Scientist: The target is a Hedgehog/Intein (Hint) domain-containing protein from Alphaproteobacteria, possibly just one domain of it: MINSKTAIELQGIAALGGSLEVDGSRYTALELQGIAALLWPNAYLKVHNSASKTAMEMQDIASIKPGQVVFA

The starting binder is an antibody Fv: VH: QVQLVQSGAEVKKPGSSVKVSCKASGYTFSDDSIHWVRQAPGQGLEWMGEIIPIFDLADYNQRFKGRVTITADESTSTAYMELSSLRSEDTAVYYCARVNITTLTAFEIWGQGTLVTVSS VL: DIVMTQTPLSLSVTPGQPASISCRSSQSVLDGGGINALHWYLQKPGQSPQLLIYEASRRASGVPDRFSGSGSGTDFTLKISRVEAEDVGVYYCMQLYTKPLTFGQGTKLEIK

A model of the two together, with the target as the first chain:
């Protein structure tokens, strides 16, 4: 699980087609939405420590690329 | 009125390089990936690579890796594709095409194409 | 690499008659949200390709409703309900699912 990169660095990885597993407690819901928005069709964002996010925040993140975000 | 305007046709000798430009008009490179696609005479379309100007990150079709370099100048909203060590089979029309990296997943906007002729 | 296979490679159609073009991918292009990263382009003689259908079935802006797309996963179809003279050109399918991006071989549509 990645915990040493900035949200902008993760956005670049997603935009190039990378899949990511991140510590959700290290990023805001808005930052996670920004990362999810750049995922290629074959890529996923897995958000660990998802208890750090409200249900509404999780819904907002998941709606960006439906079926490509996993909460754990 | 978003457009991609490419540089003019070129005639090159084998072994030389060519650099084709692709300028965005009517917007700036804020949310774009610029892709390069070529088409040899009478042939189909072949993807060469892309650049995401706001991240300054490029990626290439492995068939061209080592010979192709894709760059961008965000201040002028212009992307460039340079192909080196040209061969006669590199004779083609070279297209740039735009993808919005957050909202669209298809090449909706294409440049007009740049014919590169490689002949001895 | 995902191989995109179009059939037929050439099609000659009487004006007013329907046309159908098949595109098959060597692996699924369906994403986790149920969207197919499969797009159709028309390249008219002497022109750049232009987007016709995106995400397998959605018409691009300005595309007449006689064009339709269908299919999912690996098997896709472009249909023209009534071919017109302006529809002449080469039709390509393309996947934007994974790199390298790949196109079908093209289907040349002619009027007879």
């Amino acid at each position: 699980m990645i915990n040493s990169k900035t949200a902008i660095e993760l956005q670049g990885i997603a935009a190039l087609g990378g899949s990511l597993e991140v510590d959700g407690s290290r990023y805001t819901a808005l930052e996670l939405q920004g990362i999810a928005a750049l995922l290629w069709p074959n890529a996923y964002l897995k958000v660990h420590n998802s208890a750090s996010k409200t249900a509404m925040e999780m819904q907002d993140i998941a709606s960006i690329k439906p079926g490509q975000v996993v909460f754990a | 009125q978003v457009q991609l305007v490419q540089s003019g046709a070129e005639v090159k000798k084998p072994g030389s390089s060519v650099k084709v430009s692709c300028k965005a008009s009517g917007y700036t490179f804020s949310d774009d990936s610029i892709h390069w696609v070529r088409q040899a005479p009478g042939q189909g379309l072949e993807w060469m690579g892309e650049i995401i100007p706001i991240f300054d990150l490029a990626d290439y079709n492995q068939r061209f890796k080592g010979r192709v370099t894709i760059t961008a100048d965000e201040s002028t909203s212009t992307a460039y594709m340079e192909l080196s060590s040209l061969r006669s089979e590199d004779t083609a029309v070279y297209y740039c095409a735009r993808v919005n990296i957050t909202t669209l997943t298809a090449f909706e906007i294409w440049g007009q194409g740049t014919l590169v002729t490689v002949s001895s | 690499d995902i191989v995109m296979t179009q059939t037929p490679l050439s099609l000659s159609v009487t004006p007013g008659q329907p046309a159908s073009i098949s595109c098959r991918s060597s692996q699924s292009v369906l994403d986790g949200g149920g969207i197919n990263a499969l797009h159709w382009y028309l390249q008219k003689p002497g022109q750049s390709p232009q987007l016709l259908i995106y995400e397998a079935s959605r018409r691009a802006s300005g595309v007449p409703d006689r064009f339709s797309g269908s299919g999912s996963g690996t098997d896709f179809t472009l249909k023209i309900s009534r071919v017109e003279a302006e529809d002449v050109g080469v039709y390509y399918c393309m996947q934007l699912y994974t790199k390298p991006l790949t196109f079908g071989q093209g289907t040349k549509l002619e009027i007879k």

Where do they meet?

Colleague: The heavy chain covers a helical patch, including target Gly12, Ala15, Leu16 and Leu38. The light chain surrounds a loop carrying target Trp40, Pro41 and Asn42, and reaches target Pro66. Numbering is sequential along each chain, and I label binder residues heavy or light. All structures and binding effects here are computed, not measured.

Scientist: How would light Gly32Gln with light Tyr97Asn change the interaction?

Colleague: It is predicted to weaken. Light Gly32 in CDR-L1 only grazes the target, while light Tyr97 in CDR-L3 lies against target Pro41 and Asn42. Losing that ring may be the cost, but this design has no reliable pose to show new contacts.

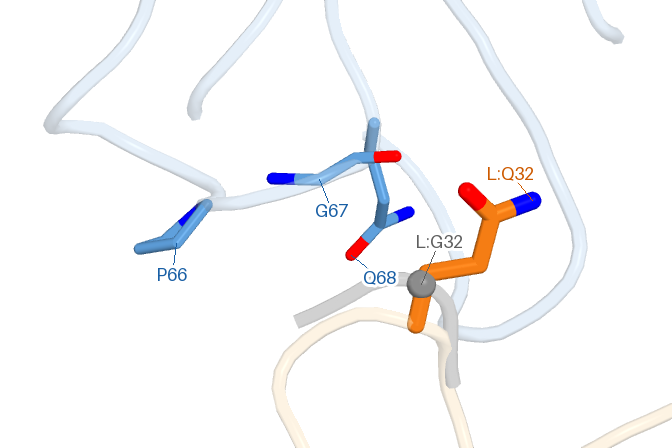
Light Gly32Gln near target Pro66, Gly67 and Gln68, with the old side chain gray, the new orange and the target blue. These views use one predicted model apiece and draw its polar contacts as dashes; the discussion ignores those that don't recur across predictions.

Scientist: Tighter or looser after heavy Phe55Val and light Tyr97Arg?

Colleague: Much looser, by prediction. Heavy Phe55 in CDR-H2 covers target Gln11, Gly12, Ala15 and Leu38. Glycine leaves room on a helix for a broad ring, which valine probably cannot replace. But the light Tyr97 ring goes too, and the new pose is uncertain.

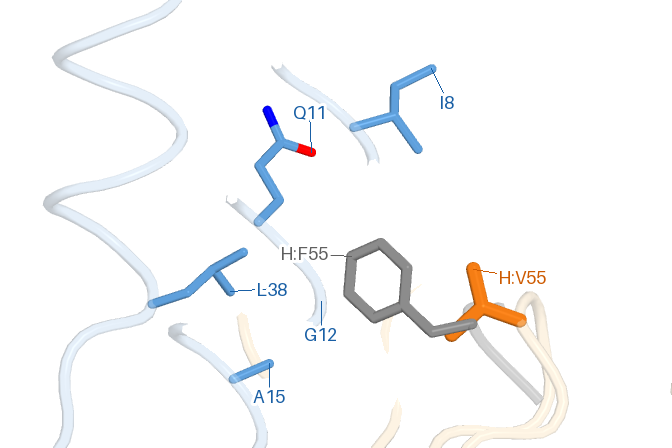
Heavy Phe55Val, overlaid on the earlier pose, near target Gln11, Gly12, Ala15 and Leu38.

Scientist: Would light Gly33Tyr with light Tyr97Ser be a step backward?

Colleague: Yes, predicted binding worsens. Light Gly33 forms a backbone-to-backbone hydrogen bond with target Pro66, which may depend on glycine's flexibility. Serine also offers target Pro41 less surface than tyrosine does. Without a dependable pose, both explanations remain guesses.

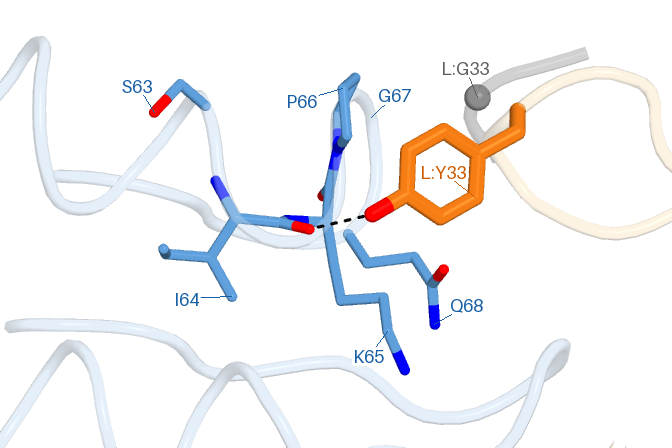
Light Gly33Tyr near target Lys65, Pro66 and Gly67.

Scientist: What is the expected outcome of light Thr98Asp and light Lys99Val?

Colleague: Likely impaired relative to the running best. Light Thr98 hydrogen-bonds to target Asn42, while light Lys99 bonds to the backbone of target Leu16 and leans on target Trp40. Valine's side chain cannot make that bond, though the new contacts are unresolved.

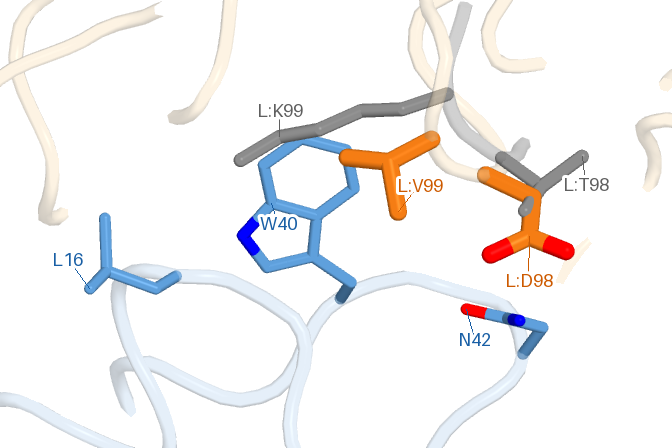
Light Thr98Asp and Lys99Val near target Leu16, Trp40 and Asn42.

Scientist: Say we introduce heavy Ala58Pro and light Asp31Thr. Gain, loss or no real change?

Colleague: A large predicted loss. Heavy Ala58 has no consistent target contact, and light Asp31 rests on target Pro41. No clear pose emerges, so contacts don't explain it. Proline might distort CDR-H2 beside heavy Leu57, which touches target Gly12 and Leu16.

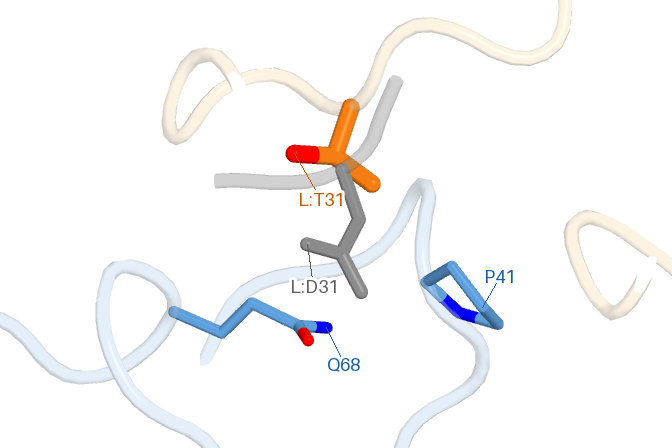
Light Asp31Thr near target Pro41 and Gln68.

Scientist: Should a design with heavy Ile101Trp and light Leu101Trp bind worse than the running best?

Colleague: Yes, far worse in the predictions, so the starting design stays. Heavy Ile101 in CDR-H3 meets target Leu38, and light Leu101 meets target Trp40. Tryptophan may be too bulky at either spot, though this design cannot be placed with confidence.

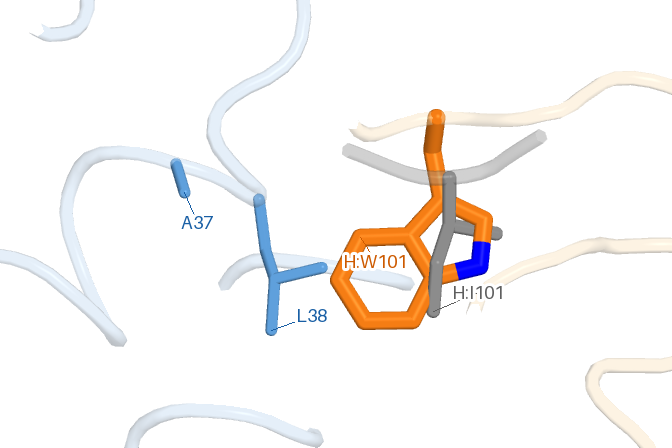
Heavy Ile101Trp, overlaid on the earlier pose, near target Ala37 and Leu38.

Scientist: How would heavy Thr102Tyr and light Gly32Pro change the interaction?

Colleague: They are predicted to strengthen it, making this the running best. Both old residues only skim the target. Now tyrosine lies against target Ala37 and Leu38, and proline against target Gly67 and Gln68. The added packing, perhaps with a stiffer CDR-L1, seems to outweigh losing light Gly33's bond to target Pro66 and light Ala37's contact with target Pro41. Neither edit can take sole credit.

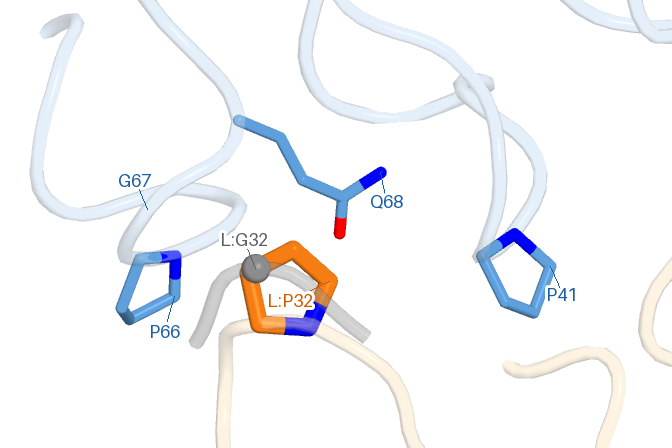
Light Gly32Pro near target Pro41, Pro66, Gly67 and Gln68.

Scientist: Tighter or looser after light Pro32Arg and light Lys99Arg?

Colleague: Looser, as modelled. Light Arg32 still meets target Gly67 and Gln68. Light Arg99 keeps lysine's contacts and adds packing against target Leu16. The contacts don't account for the drop, though ordering a flexible arginine in place of proline could be costly.

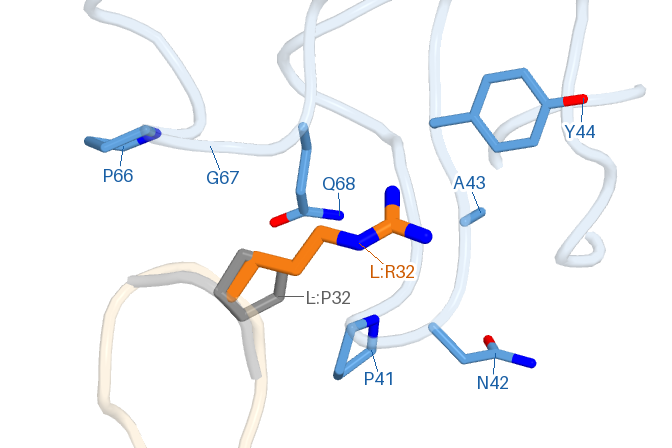
Light Pro32Arg near target Pro41, Gly67 and Gln68.

Scientist: Would heavy Ile52Val with heavy Tyr102Thr be a step backward?

Colleague: Yes, computed binding worsens. Heavy Ile52 sits against target Ala15 and Leu16, which valine, one carbon smaller, scarcely reaches. Threonine likewise gives up most of the contact with target Ala37 and Leu38. Light Gly33 regains its bond to target Pro66, apparently too little compensation.

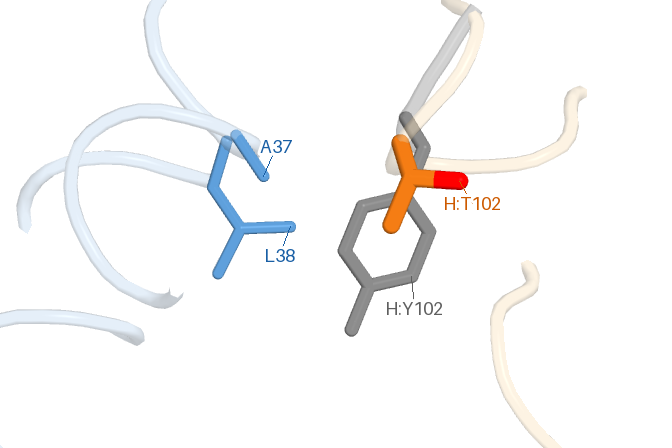
Heavy Tyr102Thr near target Ala37 and Leu38.

Scientist: What is the expected outcome of light Tyr97Met and light Leu101Phe?

Colleague: Likely much impaired relative to the running best. The old residues fit against target Trp40, Pro41 and Asn42, and this design has no trustworthy pose. Both replacements are hydrophobic, which suggests that this loop also demands a particular shape.

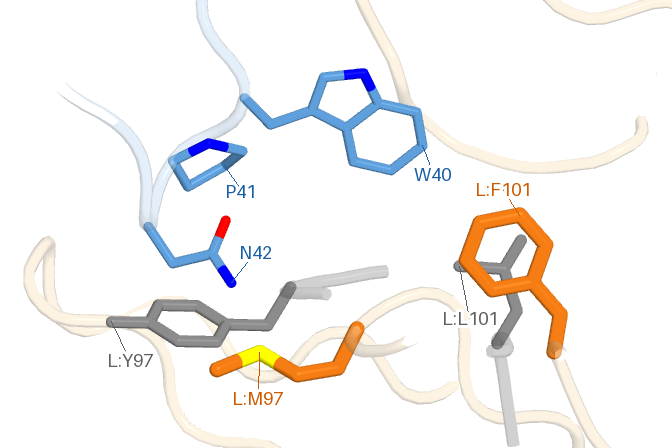
Light Tyr97Met and Leu101Phe near target Trp40, Pro41 and Asn42.

Scientist: Say we introduce light Asp31Ser and light Tyr97Phe. Gain, loss or no real change?

Colleague: A predicted gain, and both edits carry forward. Serine keeps the contact with target Pro41, and phenylalanine those with target Pro41 and Asn42, so tyrosine's hydroxyl looks dispensable. Light Gly33 recovers its bond to target Pro66, and light Ala37 returns to target Pro41. Shedding a charge or a hydroxyl may help the light loops settle around that nonpolar ring.

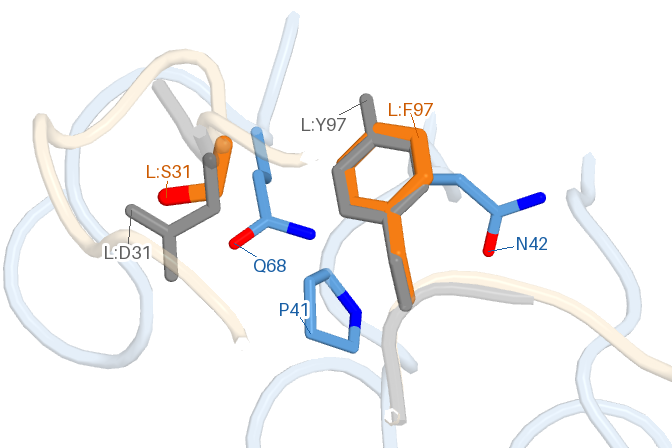
Light Tyr97Phe and Asp31Ser near target Pro41, Asn42 and Gln68.

Scientist: Should heavy Glu50Ile with heavy Tyr102Phe bind worse than the running best?

Colleague: No, about the same by prediction, so neither is kept. Isoleucine in CDR-H2 rests on target Leu16, which glutamate only brushes. Phenylalanine still covers target Ala37 and Leu38, but lacks the backbone hydrogen bond to target Lys65 that heavy Tyr102 has in the running best. The effects may be small, or may cancel.

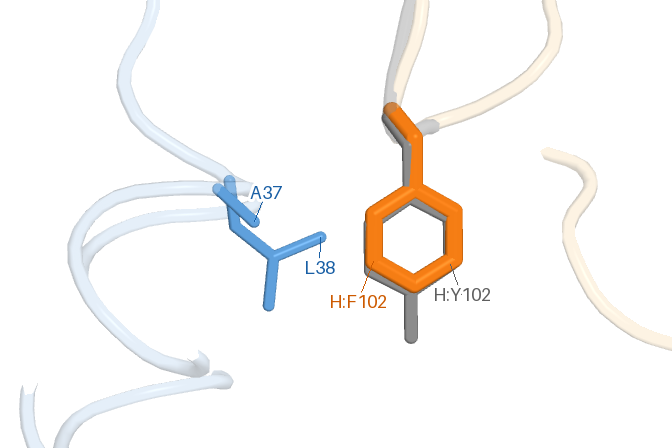
Heavy Tyr102Phe near target Ala37 and Leu38.

Scientist: How would heavy Ala106Gly and light Thr98Ile change the interaction?

Colleague: It is expected to strengthen, and both join the running best. Light Thr98's hydrogen bond to target Asn42 gives way to isoleucine packing against the same residue. That bond may be worth little if water competes for it. Heavy position 106 makes no lasting contact either way, but glycine could contribute by relaxing CDR-H3.

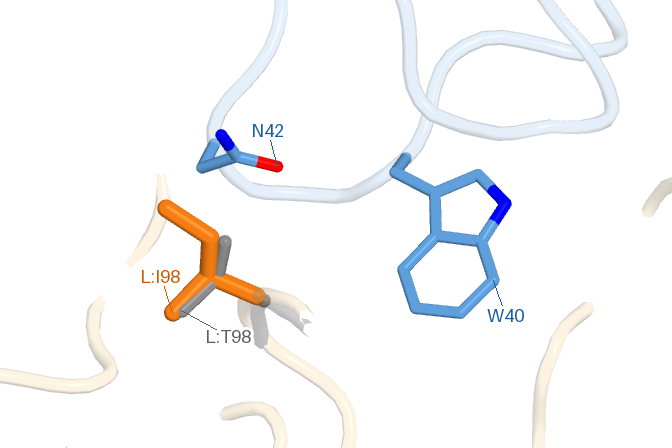
Light Thr98Ile near target Trp40 and Asn42.

Scientist: Tighter or looser after heavy Leu57Trp and heavy Leu104Tyr?

Colleague: Much looser, as computed. Tryptophan keeps target Gly12 and Leu16 and adds target Ile13. Tyrosine keeps target Trp40 and bonds to the backbone of target Ala15, while heavy Glu50 gains target Leu16. However, heavy Phe55 loses target Ile8 and Leu38, and heavy Tyr102 loses its bond to target Lys65. The larger rings may win their contacts by displacing more valuable ones.

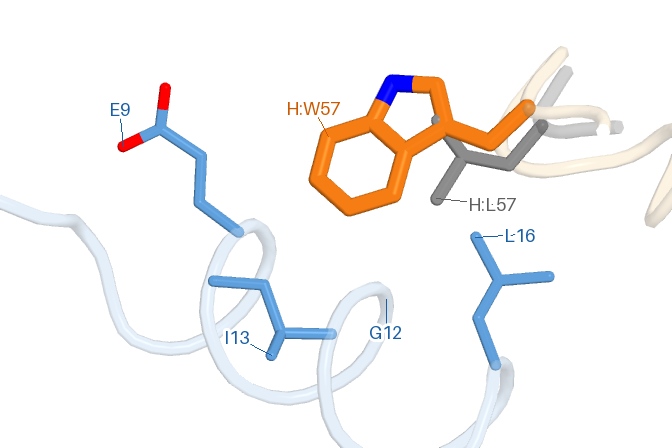
Heavy Leu57Trp near target Gly12, Ile13 and Leu16.

Scientist: Would light Ser31Asp with light Lys99Arg be a step backward?

Colleague: Yes, predicted binding worsens greatly. Aspartate still touches target Pro41, and arginine again keeps lysine's contacts while adding packing against target Leu16, so contacts offer no explanation. Charge beside target Pro41 may be unfavorable, or arginine's broad tip may fit poorly. Both designs with light Arg99 fare worse, but each carries another edit.

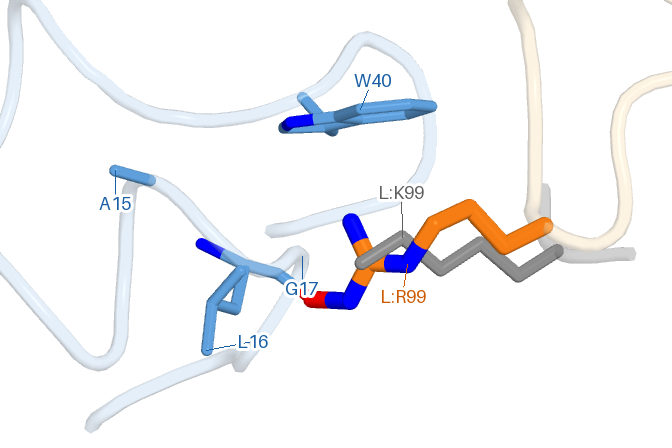
Light Lys99Arg near target Ala15, Leu16, Gly17 and Trp40.

Scientist: Which design is best overall?

Colleague: The one combining heavy Thr102Tyr and Ala106Gly with light Asp31Ser, Gly32Pro, Tyr97Phe and Thr98Ile. Its interface is confidently modelled, and it is predicted to bind far better than the start: VH: QVQLVQSGAEVKKPGSSVKVSCKASGYTFSDDSIHWVRQAPGQGLEWMGEIIPIFDLADYNQRFKGRVTITADESTSTAYMELSSLRSEDTAVYYCARVNIYTLTGFEIWGQGTLVTVSS VL: DIVMTQTPLSLSVTPGQPASISCRSSQSVLSPGGINALHWYLQKPGQSPQLLIYEASRRASGVPDRFSGSGSGTDFTLKISRVEAEDVGVYYCMQLFIKPLTFGQGTKLEIK

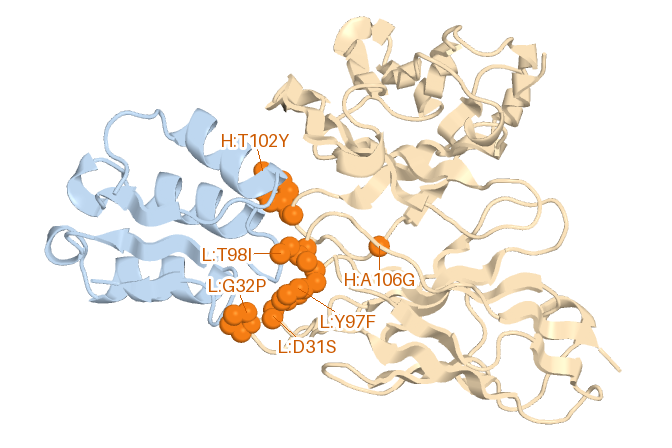
The final complex, target pale blue and binder pale orange, with side chains that differ from the start as orange spheres.

Scientist: What does this target want from a binder?

Colleague: The predictions favor closely fitted, mostly nonpolar surfaces. Against the target helices, that means heavy Phe55 supported by aliphatic heavy Ile52, Leu57 and Ile101, plus an aromatic ring at heavy 102. Around target Trp40, they favor leucines at heavy 104, light 96 and light 101, with light Lys99 reaching the backbone of target Leu16. Target Pro41 and Asn42 suit small, neutral light Ser31, aromatic light Phe97 and branched light Ile98. Light Pro32 and Gly33 fit the target loop from Pro66 to Gln68.

Because the edits come in pairs, single-position lessons are tentative. Still, the predictions argue against removing the rings at heavy 55 or light 97, swapping the contacting aliphatic residues for bulky aromatics, placing proline at heavy 58, or putting arginine at light 32 or 99.